Scientist: The target is an antitoxin from Pseudomonadaceae. The surface this 86-residue minibinder covers has two parts: a basic loop stretch near the start of the chain, and a set of helices whose exposed faces mix greasy and charged side chains.
Target sequence: MTTAAKRSIKRSSSTPETPSFWSMAHELSKNTEYERLERIRAGFEPYWLLATKAAFGLTIPMIAGIANVSASTMERRLRSTDALDPVASERIDRLAQVAVLAEDVFEQRDAASRWMATPNDSLGGNTPLSLCETELGARQIRRVLHAIEWGGVV
Starting design: SISIKELLSSDELVDIVDSVEADLGGKYTKDEYADELAEKIADKLEEKGIDVDGKDLQFPAIYDDESGKYYPVFIYLKDEDEEDDQ

Co-folded model of the target and the binder:
Amino acid sequence: MTTAAKRSIKRSSSTPETPSFWSMAHELSKNTEYERLERIRAGFEPYWLLATKAAFGLTIPMIAGIANVSASTMERRLRSTDALDPVASERIDRLAQVAVLAEDVFEQRDAASRWMATPNDSLGGNTPLSLCETELGARQIRRVLHAIEWGGVV
Amino acid sequence: SISIKELLSSDELVDIVDSVEADLGGKYTKDEYADELAEKIADKLEEKGIDVDGKDLQFPAIYDDESGKYYPVFIYLKDEDEEDDQ
Repeated sequence: MTTAAKRSIKRSSSTPETPSFWSMAHELSKNTEYERLERIRAGFEPYWLLATKAAFGLTIPMIAGIANVSASTMERRLRSTDALDPVASERIDRLAQVAVLAEDVFEQRDAASRWMATPNDSLGGNTPLSLCETELGARQIRRVLHAIEWGGVV
Repeated sequence: SISIKELLSSDELVDIVDSVEADLGGKYTKDEYADELAEKIADKLEEKGIDVDGKDLQFPAIYDDESGKYYPVFIYLKDEDEEDDQ
């Protein structure tokens, strides 16, 4: 038996940077509704969960709750790179679209992030992010954001 | 290029990631994680009879400060003479 030198798999010097939540959300917002539906059906990459967590300063229980998974399921999907199910993917798509709207309304990313993640008494103590778990809640948040925008355009 | 998900099962990837963390121990850098992960993937592919000679591994990693761990984002192999298709 000949001894062959093992060749290591190389990492390309052009390996892409890990995209931020905001860069992914903005790219997603450029898609048609058909394209977004196809991505939801295929399932979002699980790193969307960590990107969202970082963007809004969430804990693991909070982001796992948004995705409707256990923390252990989230951990396993992250380690295996298994796609999220369509329910989790639709929830992430919805919150990403609301986040892009908030960034536009506040004209500052940090302000949008804080607002989305901060409990709000006028929302019954809920965060805007938590309300985006449902379509009804997201519609409420869009109305609030438009009201803020209208107040700034008198 | 070929997604690693076409070559390795979810269980195999989880086992590899666990092994990377065990071998690196407490503190390590993104590059140390990536290098060790690439080496273990190469070992597993060769164990399965898949030739890794002339292949490049591409992936980013993301760090989570709450778990204290790096996670792979996505992983592909491409021939080193394959055109970039980004």

Colleague: On the target, the loop stretch runs roughly from Lys6 to Thr18, and the helical part centers on Tyr47, Leu50, Lys53, Glu75, Arg76, Leu78 and Arg79. The binder brings many acids to the basic side chains and a few nonpolar ones to Ile9 and Leu50. Every structure and every binding effect discussed here is computed; none is measured.

Scientist: The starting design is the first template. Take Tyr71His. Tyr71, on the binder's strand 3, lies against target Leu50, Glu75, Leu78 and Arg79 and hydrogen-bonds to Glu75. What does histidine do?

Colleague: Predicted affinity decreases, so the template stands. His71 still rests on Leu50 and Leu78 but loses Glu75 and Arg79. The missing hydrogen bond to Glu75 probably matters.

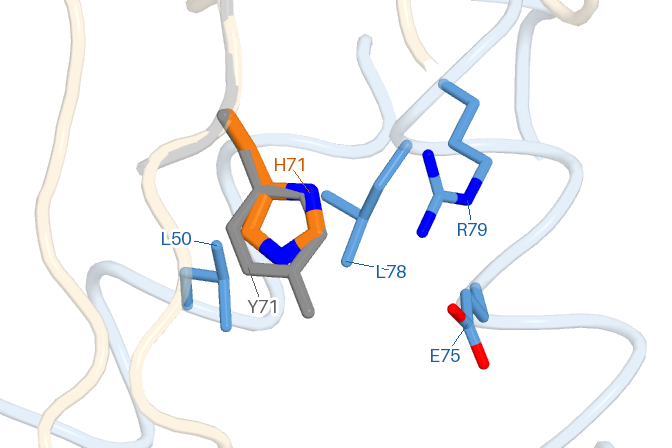
Close-up of Tyr71His with target residues Leu50, Glu75, Leu78 and Arg79 in blue, the old side chain in gray and the new one in orange. These views use one predicted model apiece and draw its polar contacts as dashes; the description keeps to bonds found in a majority of the models.

Scientist: Next, Ser10His/Pro72Phe. Ser10, on helix 1, hydrogen-bonds to target Asp82; Pro72, on strand 3, sits against target Thr81.

Colleague: This design is expected to be a much weaker binder, and the template is kept. Neither new side chain is placed with confidence, so the contacts can't explain the drop or divide it between the edits.

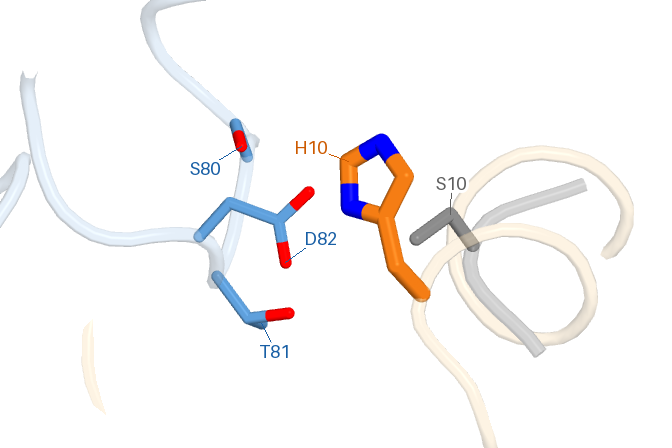
Close-up of Ser10His with target residues Ser80, Thr81 and Asp82.

Scientist: Now two tryptophans, Asp18Trp/Ala42Trp. Asp18, on helix 1, forms a salt bridge with target Arg79, and Ala42, on helix 2, lies against target Ile9.

Colleague: Predicted affinity is essentially unchanged, and the template stays. Trp18 only grazes Arg79, while Trp42 keeps its contact with Ile9. Binder residues Ala34, Val52 and Leu57 lose contacts with Arg11 or Ile9. Gains and losses may cancel, but the pair can't show which edit does what.

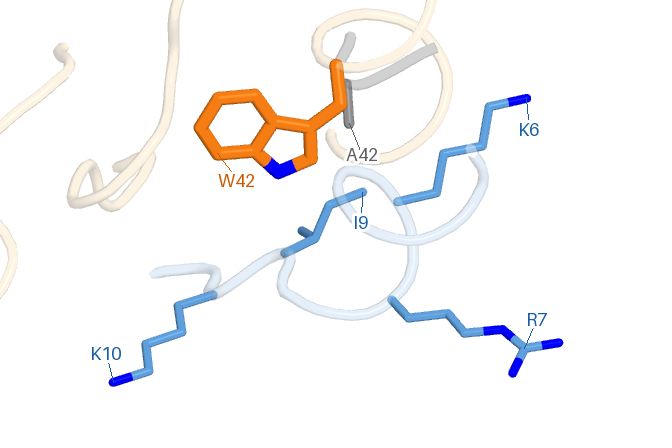
Close-up of Ala42Trp with target residues Lys6, Arg7, Ile9 and Lys10.

Scientist: What about Ser10Asn/Asp11Trp? Ser10 has its hydrogen bond to target Asp82, and its helix 1 neighbor Asp11 forms a salt bridge with target Arg76.

Colleague: The double edit is predicted to impair binding severely, so it isn't adopted. Asn10 keeps the hydrogen bond and adds packing against Asp82, but Trp11 finds no lasting partner. Binder Leu13 and Val14 also lose contacts, with Ser80 and Arg79. Losing the negative charge opposite Arg76 is a likely contributor, though the edits aren't separated.

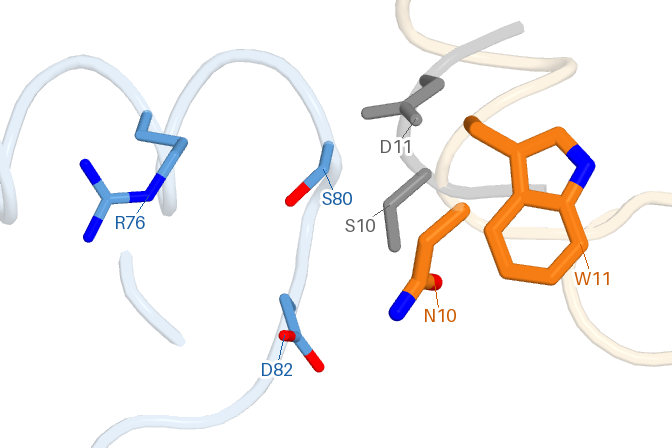
Close-up of Ser10Asn/Asp11Trp with target residues Arg76, Ser80 and Asp82.

Scientist: Then Asp31Glu/Phe74Val. Asp31, on helix 2, forms a salt bridge with target Arg11; Phe74, in a loop, rests on target Tyr47.

Colleague: No real change in predicted affinity, and the template remains. Val74 still reaches Tyr47, but Glu31 has no steady contact with the target. Perhaps Asp35, which also pairs with Arg11, softens that loss.

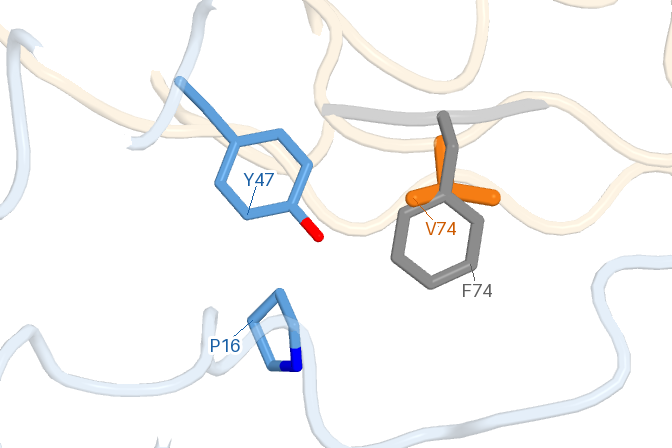
Close-up of Phe74Val with target residues Pro16 and Tyr47.

Scientist: A single edit next: Glu66Asp. Glu66, in a loop, covers target Lys53, Thr59 and Ile60, forms a salt bridge with Lys53 and hydrogen-bonds to the backbone of Ile60.

Colleague: Predicted affinity is lower, and glutamate stays in the template. Asp66 keeps the salt bridge and touches Lys53 and Ile60, but gives up Thr59 and the hydrogen bond to Ile60's backbone. The charge is the same, so the shorter side chain is the likely problem.

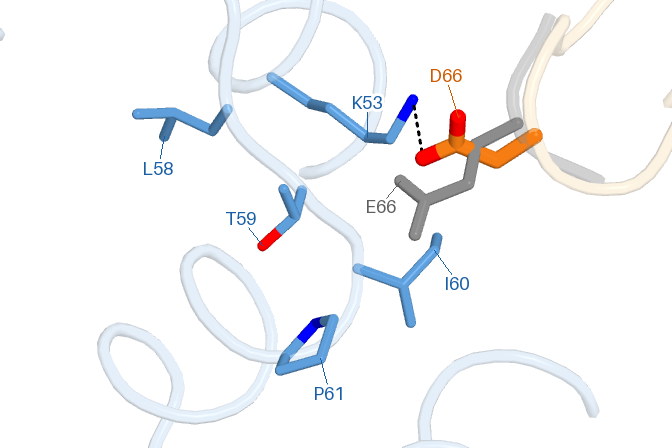
Close-up of Glu66Asp with target residues Lys53, Leu58, Thr59, Ile60 and Pro61.

Scientist: Back to helix 1 with Asp18Pro/Leu45Met. Asp18 has the salt bridge with target Arg79; Leu45, on helix 2, makes only slight contact with target Ile9.

Colleague: Weaker binding is expected, so the template doesn't change. Pro18 scarcely meets Arg79, Met45 has no steady contact, and binder Tyr71 loses its packing on Arg79. The lost salt bridge can't be the whole story, since Trp18 loses it too without a predicted drop. Proline fits poorly inside a helix, which may be the difference.

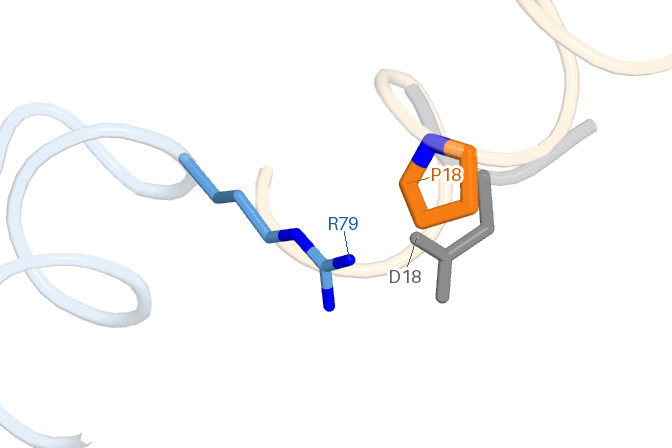
Close-up of Asp18Pro with target residue Arg79.

Scientist: Same position, different partner: Asp18Glu/Ala61Ile. Asp18 is paired with target Arg79, and Ala61, on strand 2, hydrogen-bonds through its backbone to target Thr18.

Colleague: Predicted affinity increases, and both edits enter the template. Glu18 keeps the salt bridge and also packs along Arg79, as a longer side chain can. Ile61 retains the backbone hydrogen bond, and binder Pro60 now meets target Pro16. How much each edit contributes is unknown.

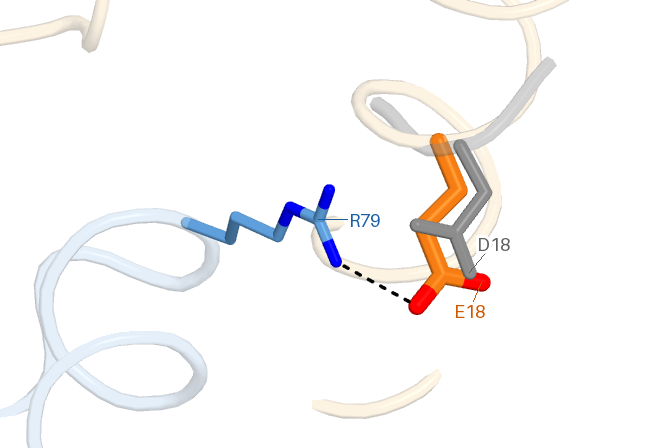
Close-up of Asp18Glu with target residue Arg79.

Scientist: On that new template, consider Asp56Val/Phe59Ile. Asp56, on strand 1, lightly touches target Ile9, Lys10 and Ser12; Phe59, in the following loop, lies on target Arg11.

Colleague: The pair is predicted to improve binding, so Val56 and Ile59 are carried forward. Val56 packs on Lys10 and Ser12, while Ile59 makes only faint contact with Arg11 and Thr15. Binder Gln58 and Pro60 now reach Thr15, and Asp65 forms a salt bridge with Lys53. The firmer nonpolar contact from Val56 may help, but the gain belongs to the pair.

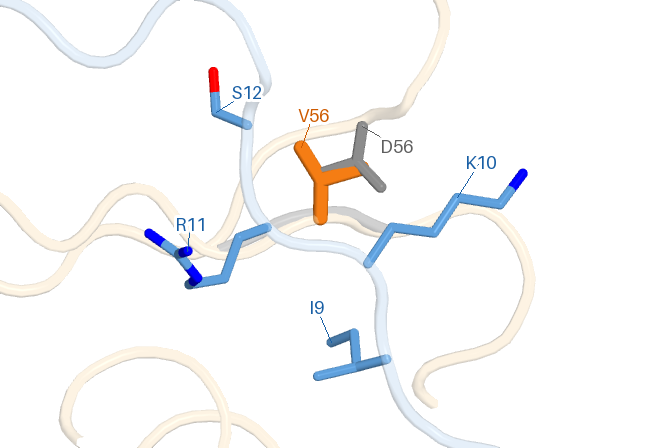
Close-up of Asp56Val with target residues Ile9, Lys10, Arg11 and Ser12.

Scientist: Now Ala34Val/Glu66Ala. Ala34, on helix 2, rests on target Arg11, and Glu66 has its salt bridge with Lys53 plus its contacts with Thr59 and Ile60.

Colleague: Predicted affinity falls, and the template is unchanged. Val34 still covers Arg11, but Ala66 hardly meets Lys53. Binder Glu39 gains a hydrogen bond to target Ser8, while Ala38 loses Arg11 and Asp65 loses its salt bridge with Lys53. Removing the charge and length of Glu66 is the likelier cause, though Val34 isn't cleared.

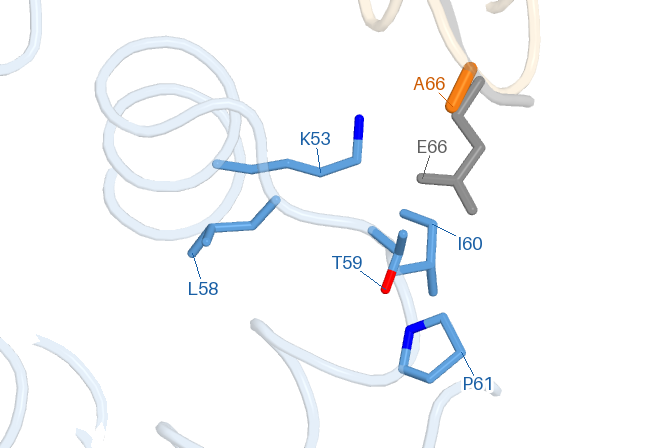
Close-up of Glu66Ala with target residues Lys53, Leu58, Thr59, Ile60 and Pro61.

Scientist: And a greasy version of that loop, Glu66Ile/Ser67Ile? Glu66 does the work already described; Ser67 just brushes target Ile60.

Colleague: This is expected to be a weaker binder, so Glu66 and Ser67 remain. Both isoleucines pack on Ile60, yet the salt bridges from positions 66 and 65 to Lys53 are gone, and binder Ile62 loses Leu50. Extra nonpolar contact apparently doesn't repay the lost charge pairing.

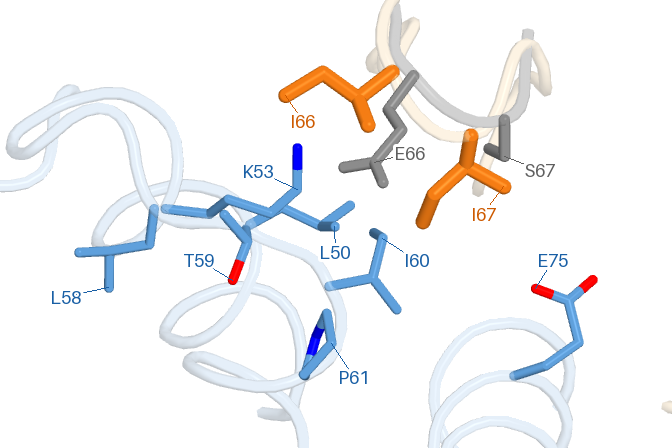
Close-up of Glu66Ile/Ser67Ile with target residues Leu50, Lys53, Leu58, Thr59, Ile60, Pro61 and Glu75.

Scientist: Phe74Arg, then, on its own. In the current template Phe74 only skims target Pro16 and Thr81.

Colleague: Predicted affinity is higher, and Arg74 joins the template. It forms a salt bridge with target Glu45 and a hydrogen bond to Tyr47. A positive charge near Glu45 probably suits this spot better than a loosely held aromatic ring, and here the gain belongs to one edit.

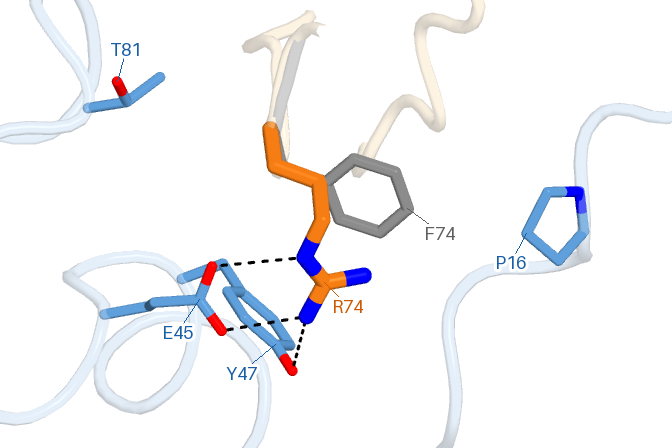
Close-up of Phe74Arg with target residues Pro16, Glu45, Tyr47 and Thr81.

Scientist: Does position 18 need its charge? In Glu18Met, the outgoing Glu18 both packs on target Arg79 and forms a salt bridge with it.

Colleague: Predicted affinity holds steady, so Glu18 stays. Met18 keeps the packing without the salt bridge. Farther away, binder Glu83 loses its hydrogen bonds to target Ser13. Contact along Arg79 may make up for much of the missing charge.

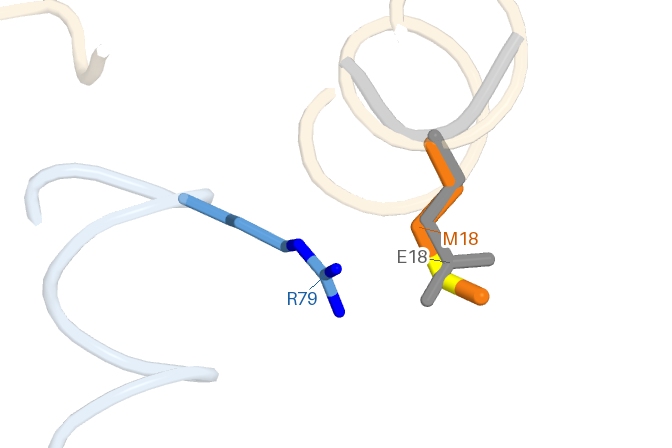
Close-up of Glu18Met with target residue Arg79.

Scientist: Consider Ser10Trp/Glu18Trp. Ser10 hydrogen-bonds to target Asp82, and Glu18 has its two contacts with Arg79.

Colleague: Predicted affinity drops sharply, and the template is retained. Trp10 does gain contacts, with Arg76, Ser80 and Asp82, and Trp18 packs on Arg79. But two salt bridges disappear: binder Lys5 with Asp82, and binder Asp11 with Arg76. The bulk of Trp10 may disturb those neighbors.

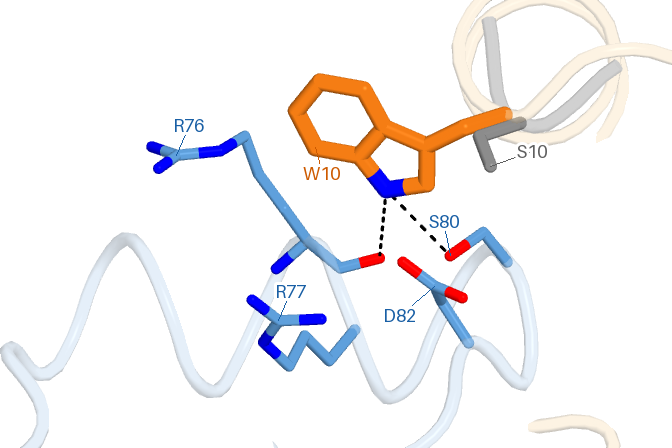
Close-up of Ser10Trp with target residues Arg76, Arg77, Ser80 and Asp82.

Scientist: Next is Ala34Ser/Gln58Asp. Ala34 lies on target Arg11; Gln58, on strand 1, covers target Ser12, Thr15 and Pro16.

Colleague: The design is predicted to bind less well, so neither edit is kept. Ser34 adds a hydrogen bond to Arg11, but Asp58 retains only Pro16. Also lost are Asp65's salt bridge with Lys53 and Arg74's hydrogen bond to Tyr47. The shorter side chain at 58 probably costs contact, though the pair isn't resolved.

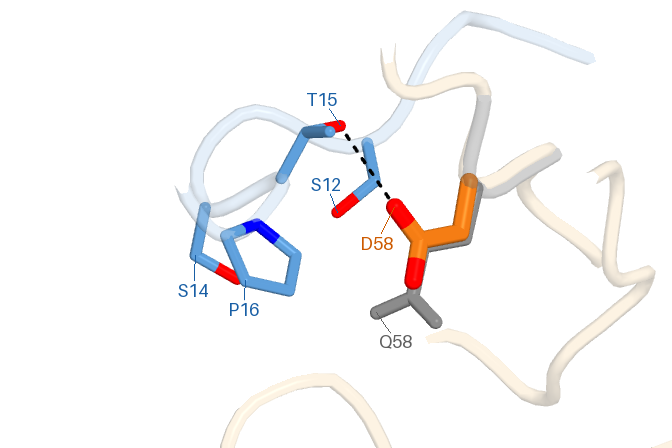
Close-up of Gln58Asp with target residues Ser12, Ser14, Thr15 and Pro16.

Scientist: Ile59Phe/Tyr71Phe restores one aromatic and trims another. Ile59 barely reaches target Arg11 and Thr15; Tyr71 has its hydrogen bond to Glu75 and its packing on Leu50, Glu75, Leu78 and Arg79.

Colleague: Predicted affinity declines, leaving the template as it is. Phe59 packs on Arg11, and Phe71 keeps Leu50, Leu78 and Arg79 but loses Glu75. Binder Lys5 also loses its salt bridge with Asp82. As with His71, the absent hydrogen bond to Glu75 is a plausible cause, though Phe59 may contribute.

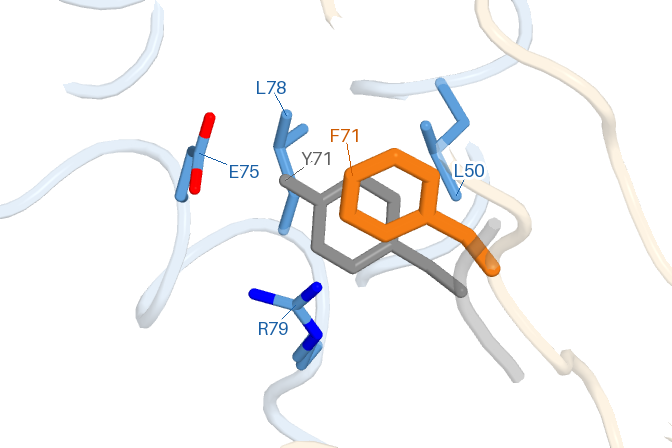
Close-up of Tyr71Phe with target residues Leu50, Glu75, Leu78 and Arg79.

Scientist: What of Leu57His? Leu57, on strand 1, packs on target Ile9, and its backbone hydrogen-bonds with the backbones of Lys10 and Ser12.

Colleague: The edit is predicted to impair binding, so Leu57 stays. His57 makes only slight contact with Arg11, and both Ile9 and the backbone pairing are lost. Nearby, binder Asp31 and Ala34 let go of Arg11. A more polar side chain is probably a poor match for Ile9.

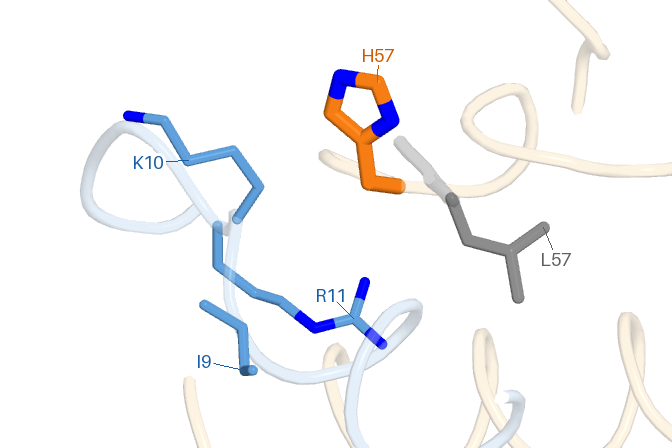
Close-up of Leu57His with target residues Ile9, Lys10 and Arg11.

Scientist: Which design stands as the overall best?

Colleague: The template with Asp18Glu, Asp56Val, Phe59Ile, Ala61Ile and Phe74Arg. Its predicted affinity is far higher than that of the starting design.
Final design: SISIKELLSSDELVDIVESVEADLGGKYTKDEYADELAEKIADKLEEKGIDVDGKVLQIPIIYDDESGKYYPVRIYLKDEDEEDDQ

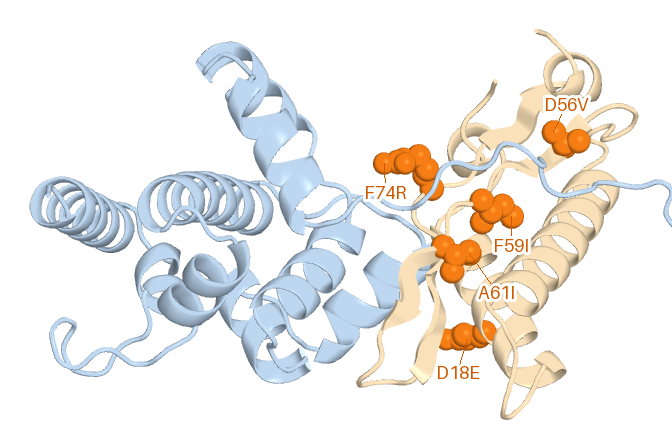
The whole final complex, with the target in pale blue, the binder in pale orange and the side chains that differ from the start as orange spheres.

Scientist: So what does this target want from a binder?

Colleague: The predictions favor acids facing its basic side chains. Glu66 is the clearest case: aspartate alone lowers predicted affinity, and alanine and isoleucine do so in pairs, so both charge and length seem to count. Asp11 opposite Arg76 looks worth keeping, though its one replacement came with another edit. At 18, a side chain that lies along Arg79 seems enough; glutamate does this, methionine holds level, and proline is best avoided.

Scientist: And the uncharged positions?

Colleague: They favor tyrosine at 71, reaching Glu75 as well as Leu50 and Leu78, and a nonpolar leucine at 57 against Ile9. Position 74 favors arginine, near Glu45 and Tyr47. Valine at 56 and isoleucine at 59 are favored together, not proven singly. Small Ser10 looks best left alone: histidine, asparagine and tryptophan all appear in designs with large predicted losses, though always beside a second edit. The broader caution is that added bulk or grease doesn't reliably pay when it costs a salt bridge or a well-placed hydrogen bond.